Antibody contacts on a DUF2188 domain-containing protein

The site on this DUF2188 domain-containing protein from Cellulomonadaceae poses a mixed chemical problem. Acidic and basic side chains lie among hydrophobic ones, much of the surface is loop, and an antibody Fv must suit all of these at once. Every structure and binding outcome described here is a computational prediction, not a measurement.

Target: MEVLGREEATMVQVHTIHDGGQWRNRVDGLQQGTAYDDRSCAVAAGRLIVSELGGTFYGHDVDGHVVESWASSARPRRETVTARYTA

Starting Fv: VH: QVQLVQSGAEVKKPGSSVKVSCKASGGTFRRYYISWVRQAPGQGLEWMGGIIPVFDDANYAQKFQGRVTITADESTSTAYMELSSLRSEDTAVYYCARVDSREDGKNVVDVWGQGTMVTVSS VL: QSVLTQPPSVSGAPGQRVTISCTGGNSKIGAGSPIHWYQQLPGAAPKLLIYGRSNRPSGVPDRFSGSQSGTSASLAITGLQADDEADYYCQSADSSTNILFFGGGTQLTVL

Predicted complex (target, then binder):
Amino acid sequence: MEVLGREEATMVQVHTIHDGGQWRNRVDGLQQGTAYDDRSCAVAAGRLIVSELGGTFYGHDVDGHVVESWASSARPRRETVTARYTA
Amino acid sequence: QVQLVQSGAEVKKPGSSVKVSCKASGGTFRRYYISWVRQAPGQGLEWMGGIIPVFDDANYAQKFQGRVTITADESTSTAYMELSSLRSEDTAVYYCARVDSREDGKNVVDVWGQGTMVTVSS
Amino acid sequence: QSVLTQPPSVSGAPGQRVTISCTGGNSKIGAGSPIHWYQQLPGAAPKLLIYGRSNRPSGVPDRFSGSQSGTSASLAITGLQADDEADYYCQSADSSTNILFFGGGTQLTVL
């Protein structure tokens, strides 16, 4: 049951944004505290989240315009690696 | 229905540490900000800090910086708050709170845990 | 001092209307930041009452309403009932830092 009357979404929205000469990721409006100096590093991190959780990635330029986007389905959860190696 | 279930009450001596857990059930965990808020007896709500589990990214109120550590375990949907160097003025109910930042609910607490009483006394 | 200022107490008789104010300082809150409201019944955890300036979650009666203009917000309760006797908190945030700000709380007494 939705507390705020909004449907619970399974897919995330991740934005890589410019912030004061650095780059940060937001997931569903929550801004990462860690900043990146290099936009390509921020974009790679943001895309990884989308590949893990499923959703849509939006990359912004220094002026705030969306200049790239892509979508991915969620990555299946894996069993622990130690179980495979102990067999 | 989404619930946040916290660990039980604790009695601690000054100078020790306490670690309170907050388990999410019936809803998603990774994409939210899991915040910790305390309330001393007869006092108001005081924000301590929080974590965004998907980023493994914690932030803290300046008052608690250096004494509080907030972590999350995504495999069990559990957040933790550890407060060290306890003093009598740390006696309070400690709440975990799930924060939704989408659209017009920006940074709203949509679910509160039941609270964990921590008593610091000799 | 709280970044959000609330009166420490308000009172009203059953059936009356009361309002609780929440005022932010000039700099960090208000203009672009919605204010939310929580009810805390005696001995209970807080519960979301109003979010995003004026939205009511499911299950909150329409006699509770919120409004906000700039850094000033108001919670109104009409048709006051004895069960409304509680503490009420406003809250906002700085979304760039995820810092939450709570008002000092308002104790509502129903006489």

H: and L: mark heavy- and light-chain residues, and unprefixed residues belong to the target. Numbering is sequential along each chain. Each candidate is compared with the parent sequence, the best design up to that point.

Candidate 1 is H:R31H/H:V54E/L:Y51L. H:R31 forms a salt bridge with D28 and hydrogen-bonds to the A9 and M11 backbone, H:V54 rests against V27 and I49, and L:Y51 contacts L4. Predicted binding is sharply reduced. No reliable complex emerges, so new contacts cannot be read. Removing a salt bridge and placing a carboxylate against hydrophobic residues are both plausible costs.

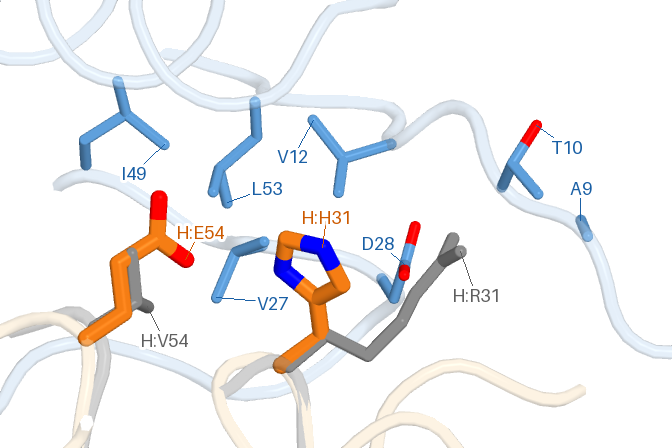
H:R31H/H:V54E overlaid on the parent pose near V12, V27, D28 and I49, with old side chains gray, new ones orange and target residues blue. The close-ups each come from a single predicted structure, whose polar contacts are dashed; the text counts only contacts that most of the models share.

Candidate 2, H:R31I/H:F55I, replaces the arginine paired with D28 and the ring lying across N25, R26, V27, Q32 and I49. It ranks far worse, and its placement is uncertain. Isoleucine has no charge to offer D28 and probably covers less of this surface than phenylalanine.

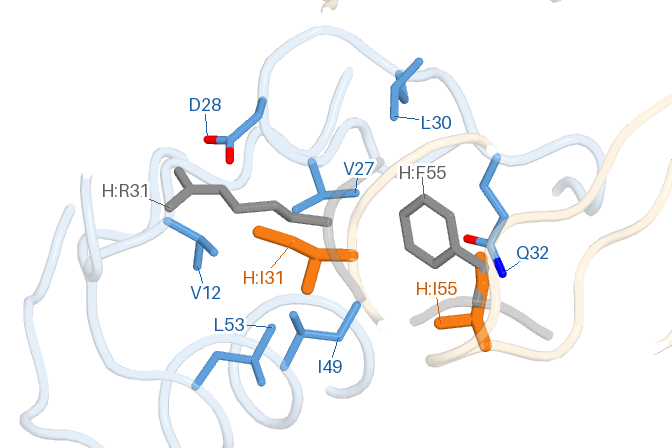
H:R31I/H:F55I overlaid on the parent pose near V12, V27, D28 and I49.

Candidate 3 is H:Y32L/H:D57Y/H:R102H. The original residues hydrogen-bond to E8, the G33 backbone and R6, respectively, and H:R102 also lies against D28. Computed binding goes down steeply, with no dependable pose. Three polar contacts are at stake together, so the loss cannot be assigned to one.

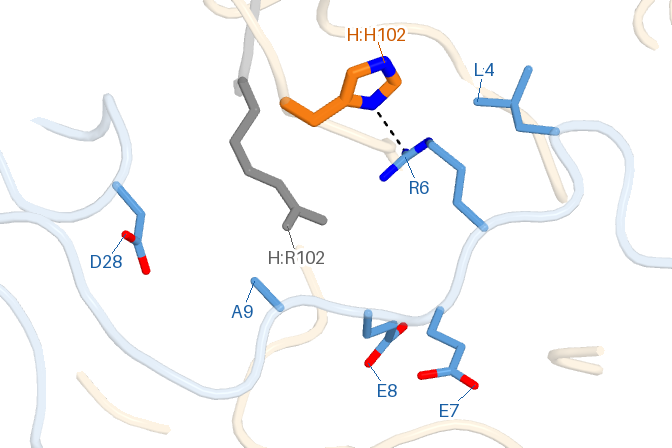
H:R102H with R6, E7, E8 and D28.

Candidate 4, H:T28Y/H:Y32W/H:S101L, alters two hydrogen-bond partners of E8 and a serine fitted against G29 and L30. It is expected to be a much weaker binder. The prediction settles on no clear arrangement, though three larger side chains may crowd the interface.

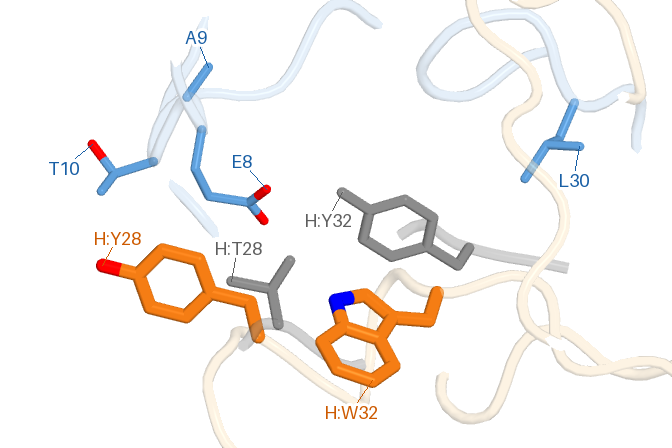
H:T28Y/H:Y32W overlaid on the parent pose near E8, A9 and T10.

Candidate 5 is H:Y33I/H:D100S. H:Y33 leans on L30, while H:D100 touches L4 and forms a salt bridge with R6. It ranks far below the parent sequence and lacks a trustworthy pose. Serine cannot balance the charge of R6, and isoleucine may cover L30 less well than a ring.

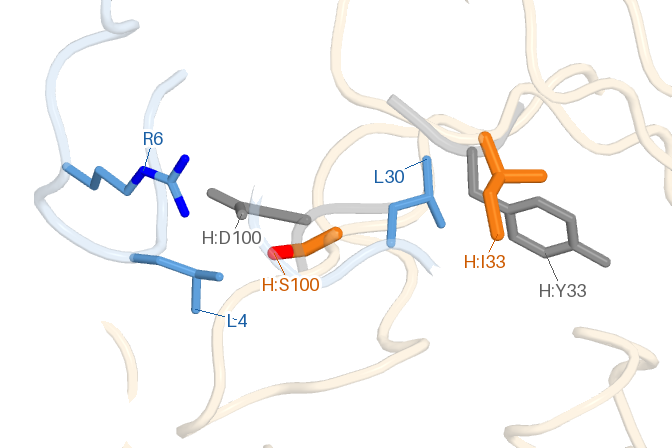
H:Y33I/H:D100S with L4, R6 and L30.

Candidate 6, H:R31L/H:V108M/L:P57E, changes the partner of D28 and two residues that only graze L4 and V3. Predicted binding is reduced, and the docking is again uncertain. Loss of the arginine is the likeliest cause, since the other two make little contact.

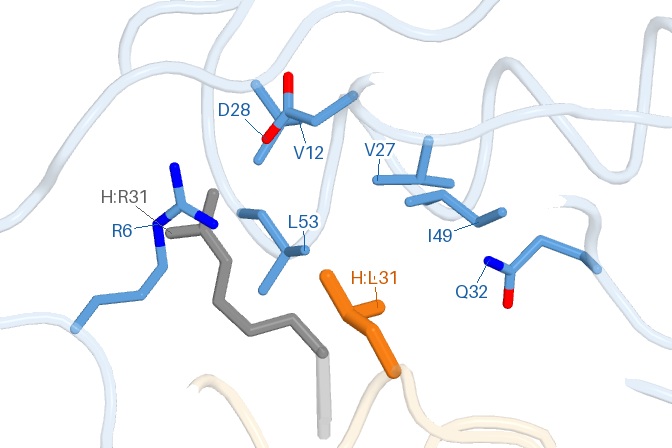
H:R31L with V12, V27, D28 and L53.

Candidate 7 is H:D57E/H:E103D. H:D57, in CDR-H2, makes a hydrogen bond to the G33 backbone, and H:E103 brushes R6. Predicted binding is greatly improved, and both edits enter the parent sequence. H:E57 lies along Q32, G33 and T34, hydrogen-bonding to the backbone of the last two and to the T34 side chain. H:D103 has no stable contact, and two contacts with L4 lapse elsewhere. The extra methylene at H:57 probably lets the carboxylate reach more of the loop's donors.

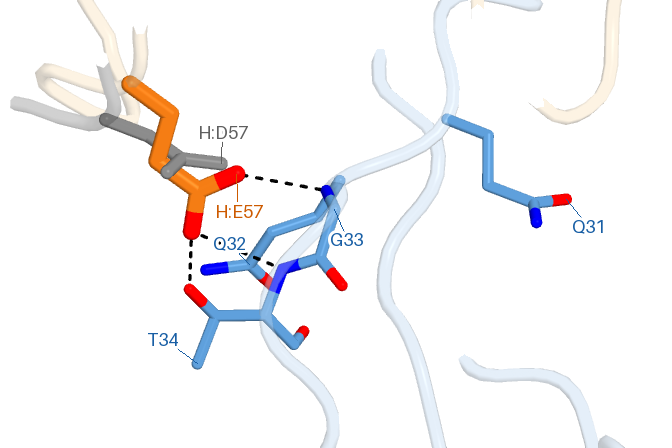
H:D57E beside Q31, Q32, G33 and T34.

Candidate 8 is H:R102K/H:D110S/L:N98D. H:R102 contacts R6, E7, A9 and D28, H:D110 skims the stretch from V3 to R6, and L:N98 hydrogen-bonds to the Q31 backbone. Computed binding falls a long way, and no pose is well supported. Aspartate lacks the amide donor that L:N98 may use, but the responsible edit is unresolved.

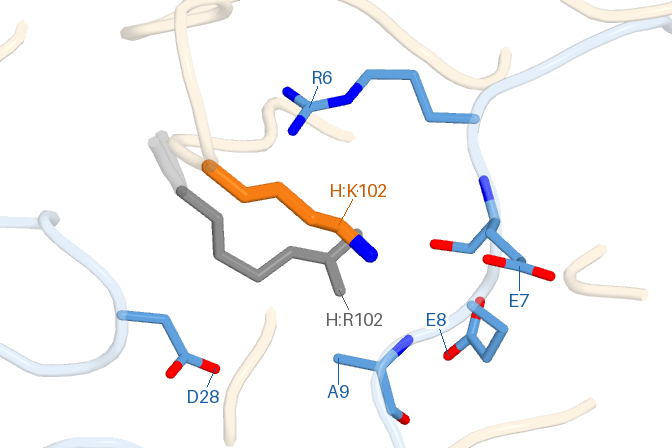
H:R102K overlaid on the parent pose near R6, E7, A9 and D28.

Candidate 9, H:R102E/H:V108Q, reverses the charge of the CDR-H3 residue between R6 and D28 and replaces a valine at the edge of R6. It ranks far worse. H:E102 pairs with D28 backbone to backbone but brings a negative charge close to it, and H:Q108 makes no lasting contact. The pose shifts and H:R31 loses A9. Repulsion from D28 is a likely contributor.

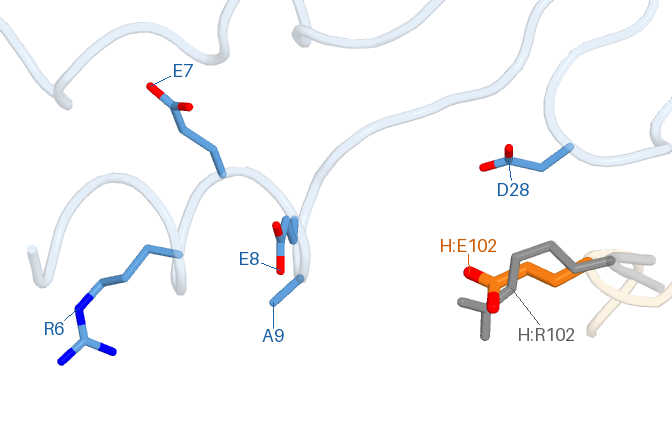
H:R102E with R6, E7 and D28.

Candidate 10 is H:K106D/H:N107H/L:G30D. Of the original residues, only H:N107 reaches the target, touching L30 lightly. The candidate is expected to be a stronger binder, and all three edits are kept. H:D106 forms a salt bridge with R6, H:H107 settles against L30, and H:D100 sits more closely on R6, while L:D30 makes no steady contact. Exchanging a positive charge for a negative one near R6 probably helps, as may the added ring.

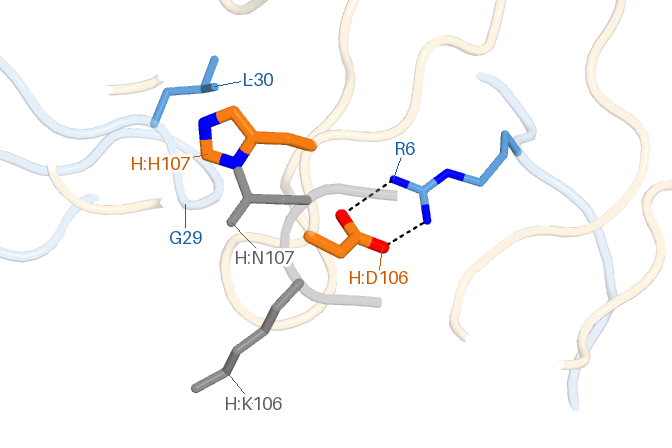
H:K106D/H:N107H with R6, G29 and L30.

Candidate 11, H:E57D/H:D100N, shortens the side chain bonded to G33 and T34 and neutralizes a salt-bridge partner of R6. Predicted binding is strongly reduced. H:D57 contacts Q32 and G33 but misses T34, and H:N100 merely grazes L4. In the shifted pose, H:R30 also loses a salt bridge to E52. Both reach at H:57 and charge at H:100 may matter, though this pairing cannot separate them.

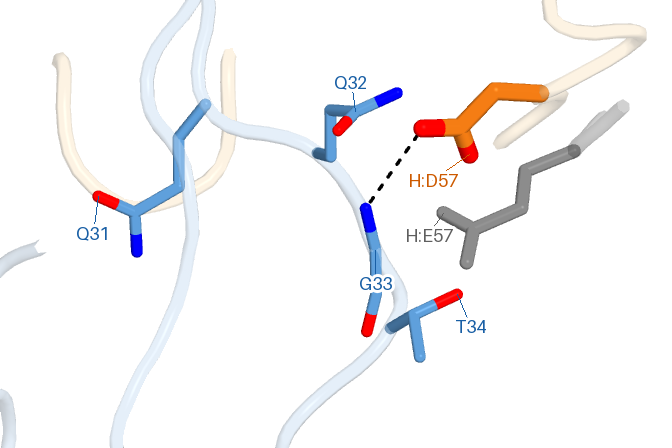
H:E57D beside Q32, G33 and T34.

Candidate 12 is H:G105K/L:Y51T. H:G105 lightly touches G29, and the framework residue L:Y51 now rests on R6. Computed binding goes down. Neither replacement holds a target contact, and the pose moves, breaking bonds from H:Y32 and H:R98 to E8. An added positive charge in the loop facing R6 may be unfavorable, or threonine may be too small to fill the tyrosine's place.

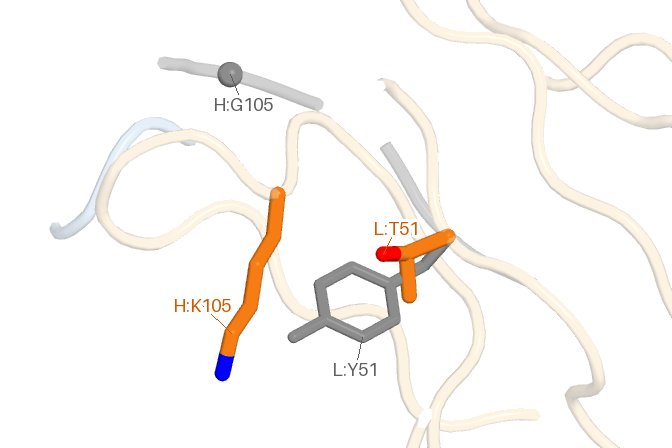
H:G105K/L:Y51T with the parent overlaid on the new pose and no target residue near enough to draw.

Candidate 13 is H:I52V/H:R102N/L:Y51E. H:I52 contacts L30, L:Y51 contacts R6, and H:R102 spans E7, A9 and D28. It is expected to be a far weaker binder. H:V52 retains L30 and L:E51 gains a salt bridge with R6, but H:N102 keeps only D28, and the shifted pose loses hydrogen bonds to M11 and E8. Asparagine's shorter, uncharged side chain may contribute, and the new salt bridge does not compensate.

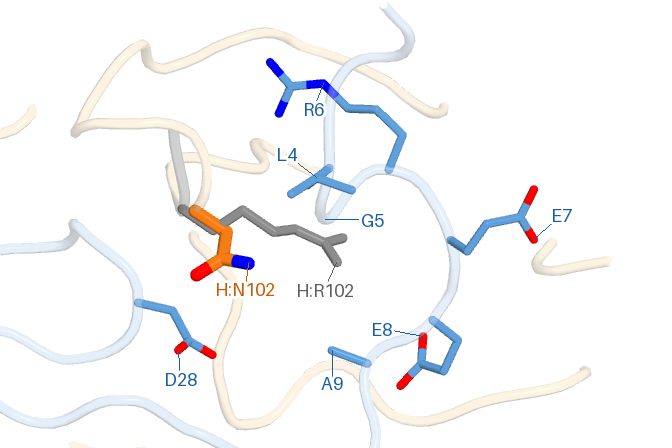
H:R102N with R6, E7, A9 and D28.

Candidate 14, L:Y51L/L:R56F, replaces the tyrosine on R6 and a CDR-L2 arginine with no steady contact. Predicted binding is essentially unchanged, so the parent sequence stands. L:L51 only brushes R6 and L:F56 stays clear of the target, while nearby light-chain residues pick up M1 and V3. The tyrosine appears dispensable here, perhaps because those contacts offset its loss.

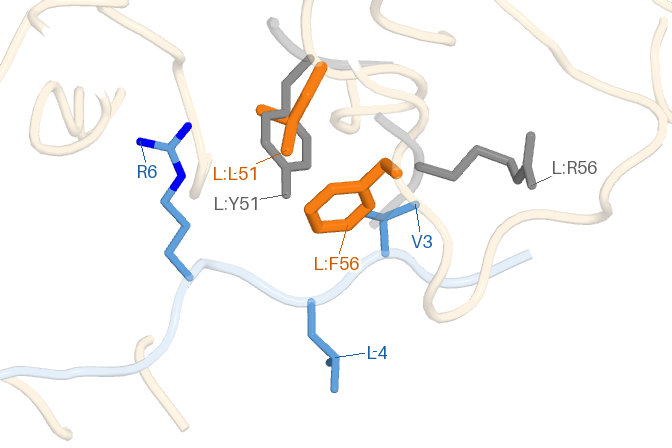
L:Y51L/L:R56F near V3, L4 and R6, with the parent overlaid on the new pose.

Candidate 15 is H:D106G/L:S58A/L:S96G. H:D106 pairs with R6, L:S58 grazes L4, and L:S96 hydrogen-bonds to Q31 through its backbone. It ranks worse. The pose shifts, the salt bridge and hydrogen bond disappear, and L:A58 loses touch with L4. This is consistent with a useful charge at H:106, although two new glycines could also loosen the loops.

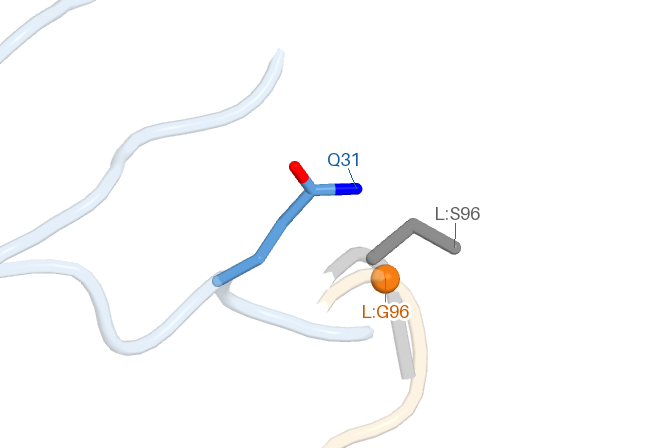
L:S96G beside Q31.

Candidate 16, H:P53L/L:S54N/L:A93G, changes three CDR residues that have no steady target contact. Computed binding goes up, and this becomes the parent sequence. The replacements make no steady contact either. H:F55 gains Q31 and H:E57 gains Q32, while contacts with E8, M11 and R26 are lost. Removing the proline may let CDR-H2 settle differently, but the contacts do not clearly explain the gain.

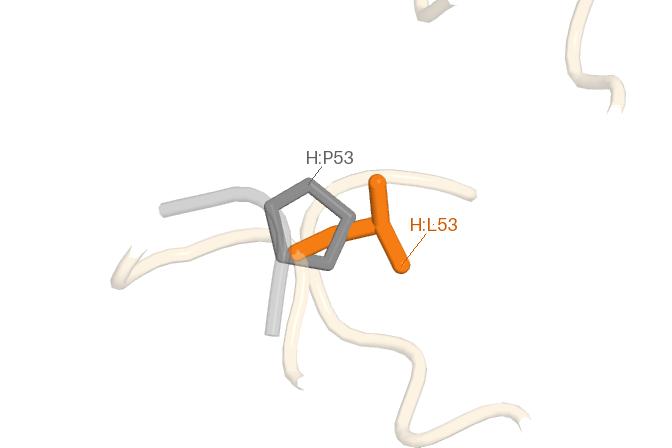
H:P53L, with no target residue near enough to draw.

Candidate 17 is H:R31L/H:G105Q/L:S96I. H:R31 contacts V12, the T10 backbone and the charge of D28, while the other two lightly touch G29 and Q31. Predicted binding is reduced. H:L31 lies against A9 and V12 but makes neither polar bond, and H:Q105 and L:I96 contribute only glancing contacts. Hydrophobic contact seems a poor substitute for the arginine's salt bridge and hydrogen bond.

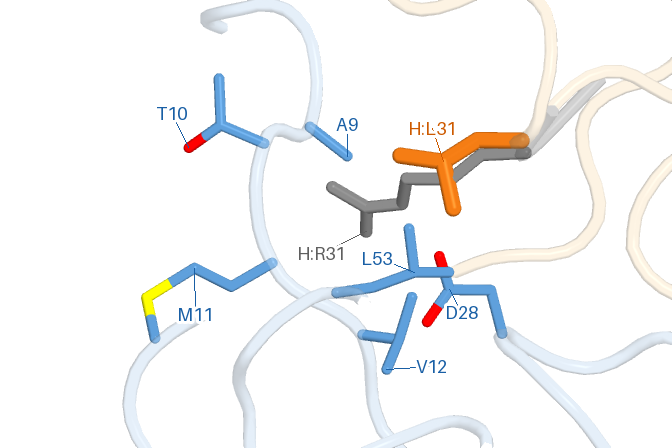
H:R31L with A9, T10, V12 and D28.

Candidate 18 is H:R102K/H:G105Y/L:S96N. H:R102 lies against D28 and pairs with its backbone, and the other two sit at the margins of G29 and Q31. It ranks about level with the parent sequence and is not adopted. H:K102 contacts R6 and D28, H:Y105 rests on R6, and the L:N96 backbone bonds to Q31. Lysine is tolerated in this setting, perhaps because it keeps length and charge, so it may not have caused the loss in candidate 8.

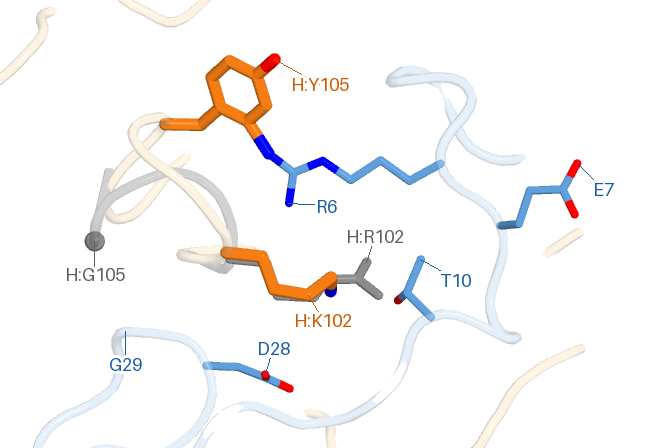
H:R102K/H:G105Y with R6, D28 and G29.

The best design is candidate 16, which ranks far better than the start and has a confidently predicted interface. It carries H:P53L/H:D57E/H:E103D/H:K106D/H:N107H and L:G30D/L:S54N/L:A93G.

Final Fv: VH: QVQLVQSGAEVKKPGSSVKVSCKASGGTFRRYYISWVRQAPGQGLEWMGGIILVFDEANYAQKFQGRVTITADESTSTAYMELSSLRSEDTAVYYCARVDSRDDGDHVVDVWGQGTMVTVSS VL: QSVLTQPPSVSGAPGQRVTISCTGGNSKIDAGSPIHWYQQLPGAAPKLLIYGRNNRPSGVPDRFSGSQSGTSASLAITGLQADDEADYYCQSGDSSTNILFFGGGTQLTVL

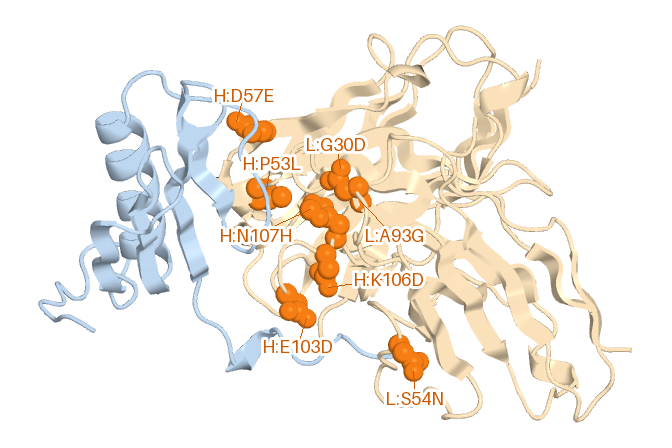
The final complex, with the target pale blue, the binder pale orange and side chains that differ from the start as orange spheres.

The predictions favor an interface carried mainly by the heavy chain, with charges matched locally. R6 takes acidic partners at H:100 and H:106, D28 takes arginine at H:31, and E52 pairs with H:R30. Beside D28, H:102 appears best served by a long, positive side chain. At H:57, glutamate reaches both G33 and T34, whereas aspartate falls short of T34. Hydrophobic and aromatic residues cover the rest: H:Y33 and H:I52 on L30, H:V54 on V27 and I49, and H:F55 across N25, V27, Q31 and Q32. The light chain adds cover for L4 and a hydrogen bond from L:N98 to Q31.

The predictions disfavor replacing H:R31, removing the acids facing R6, shortening H:E57, and placing a carboxylate beside D28 or against V27 and I49. Because every candidate combines edits, these preferences are inferences, best supported where several candidates agree.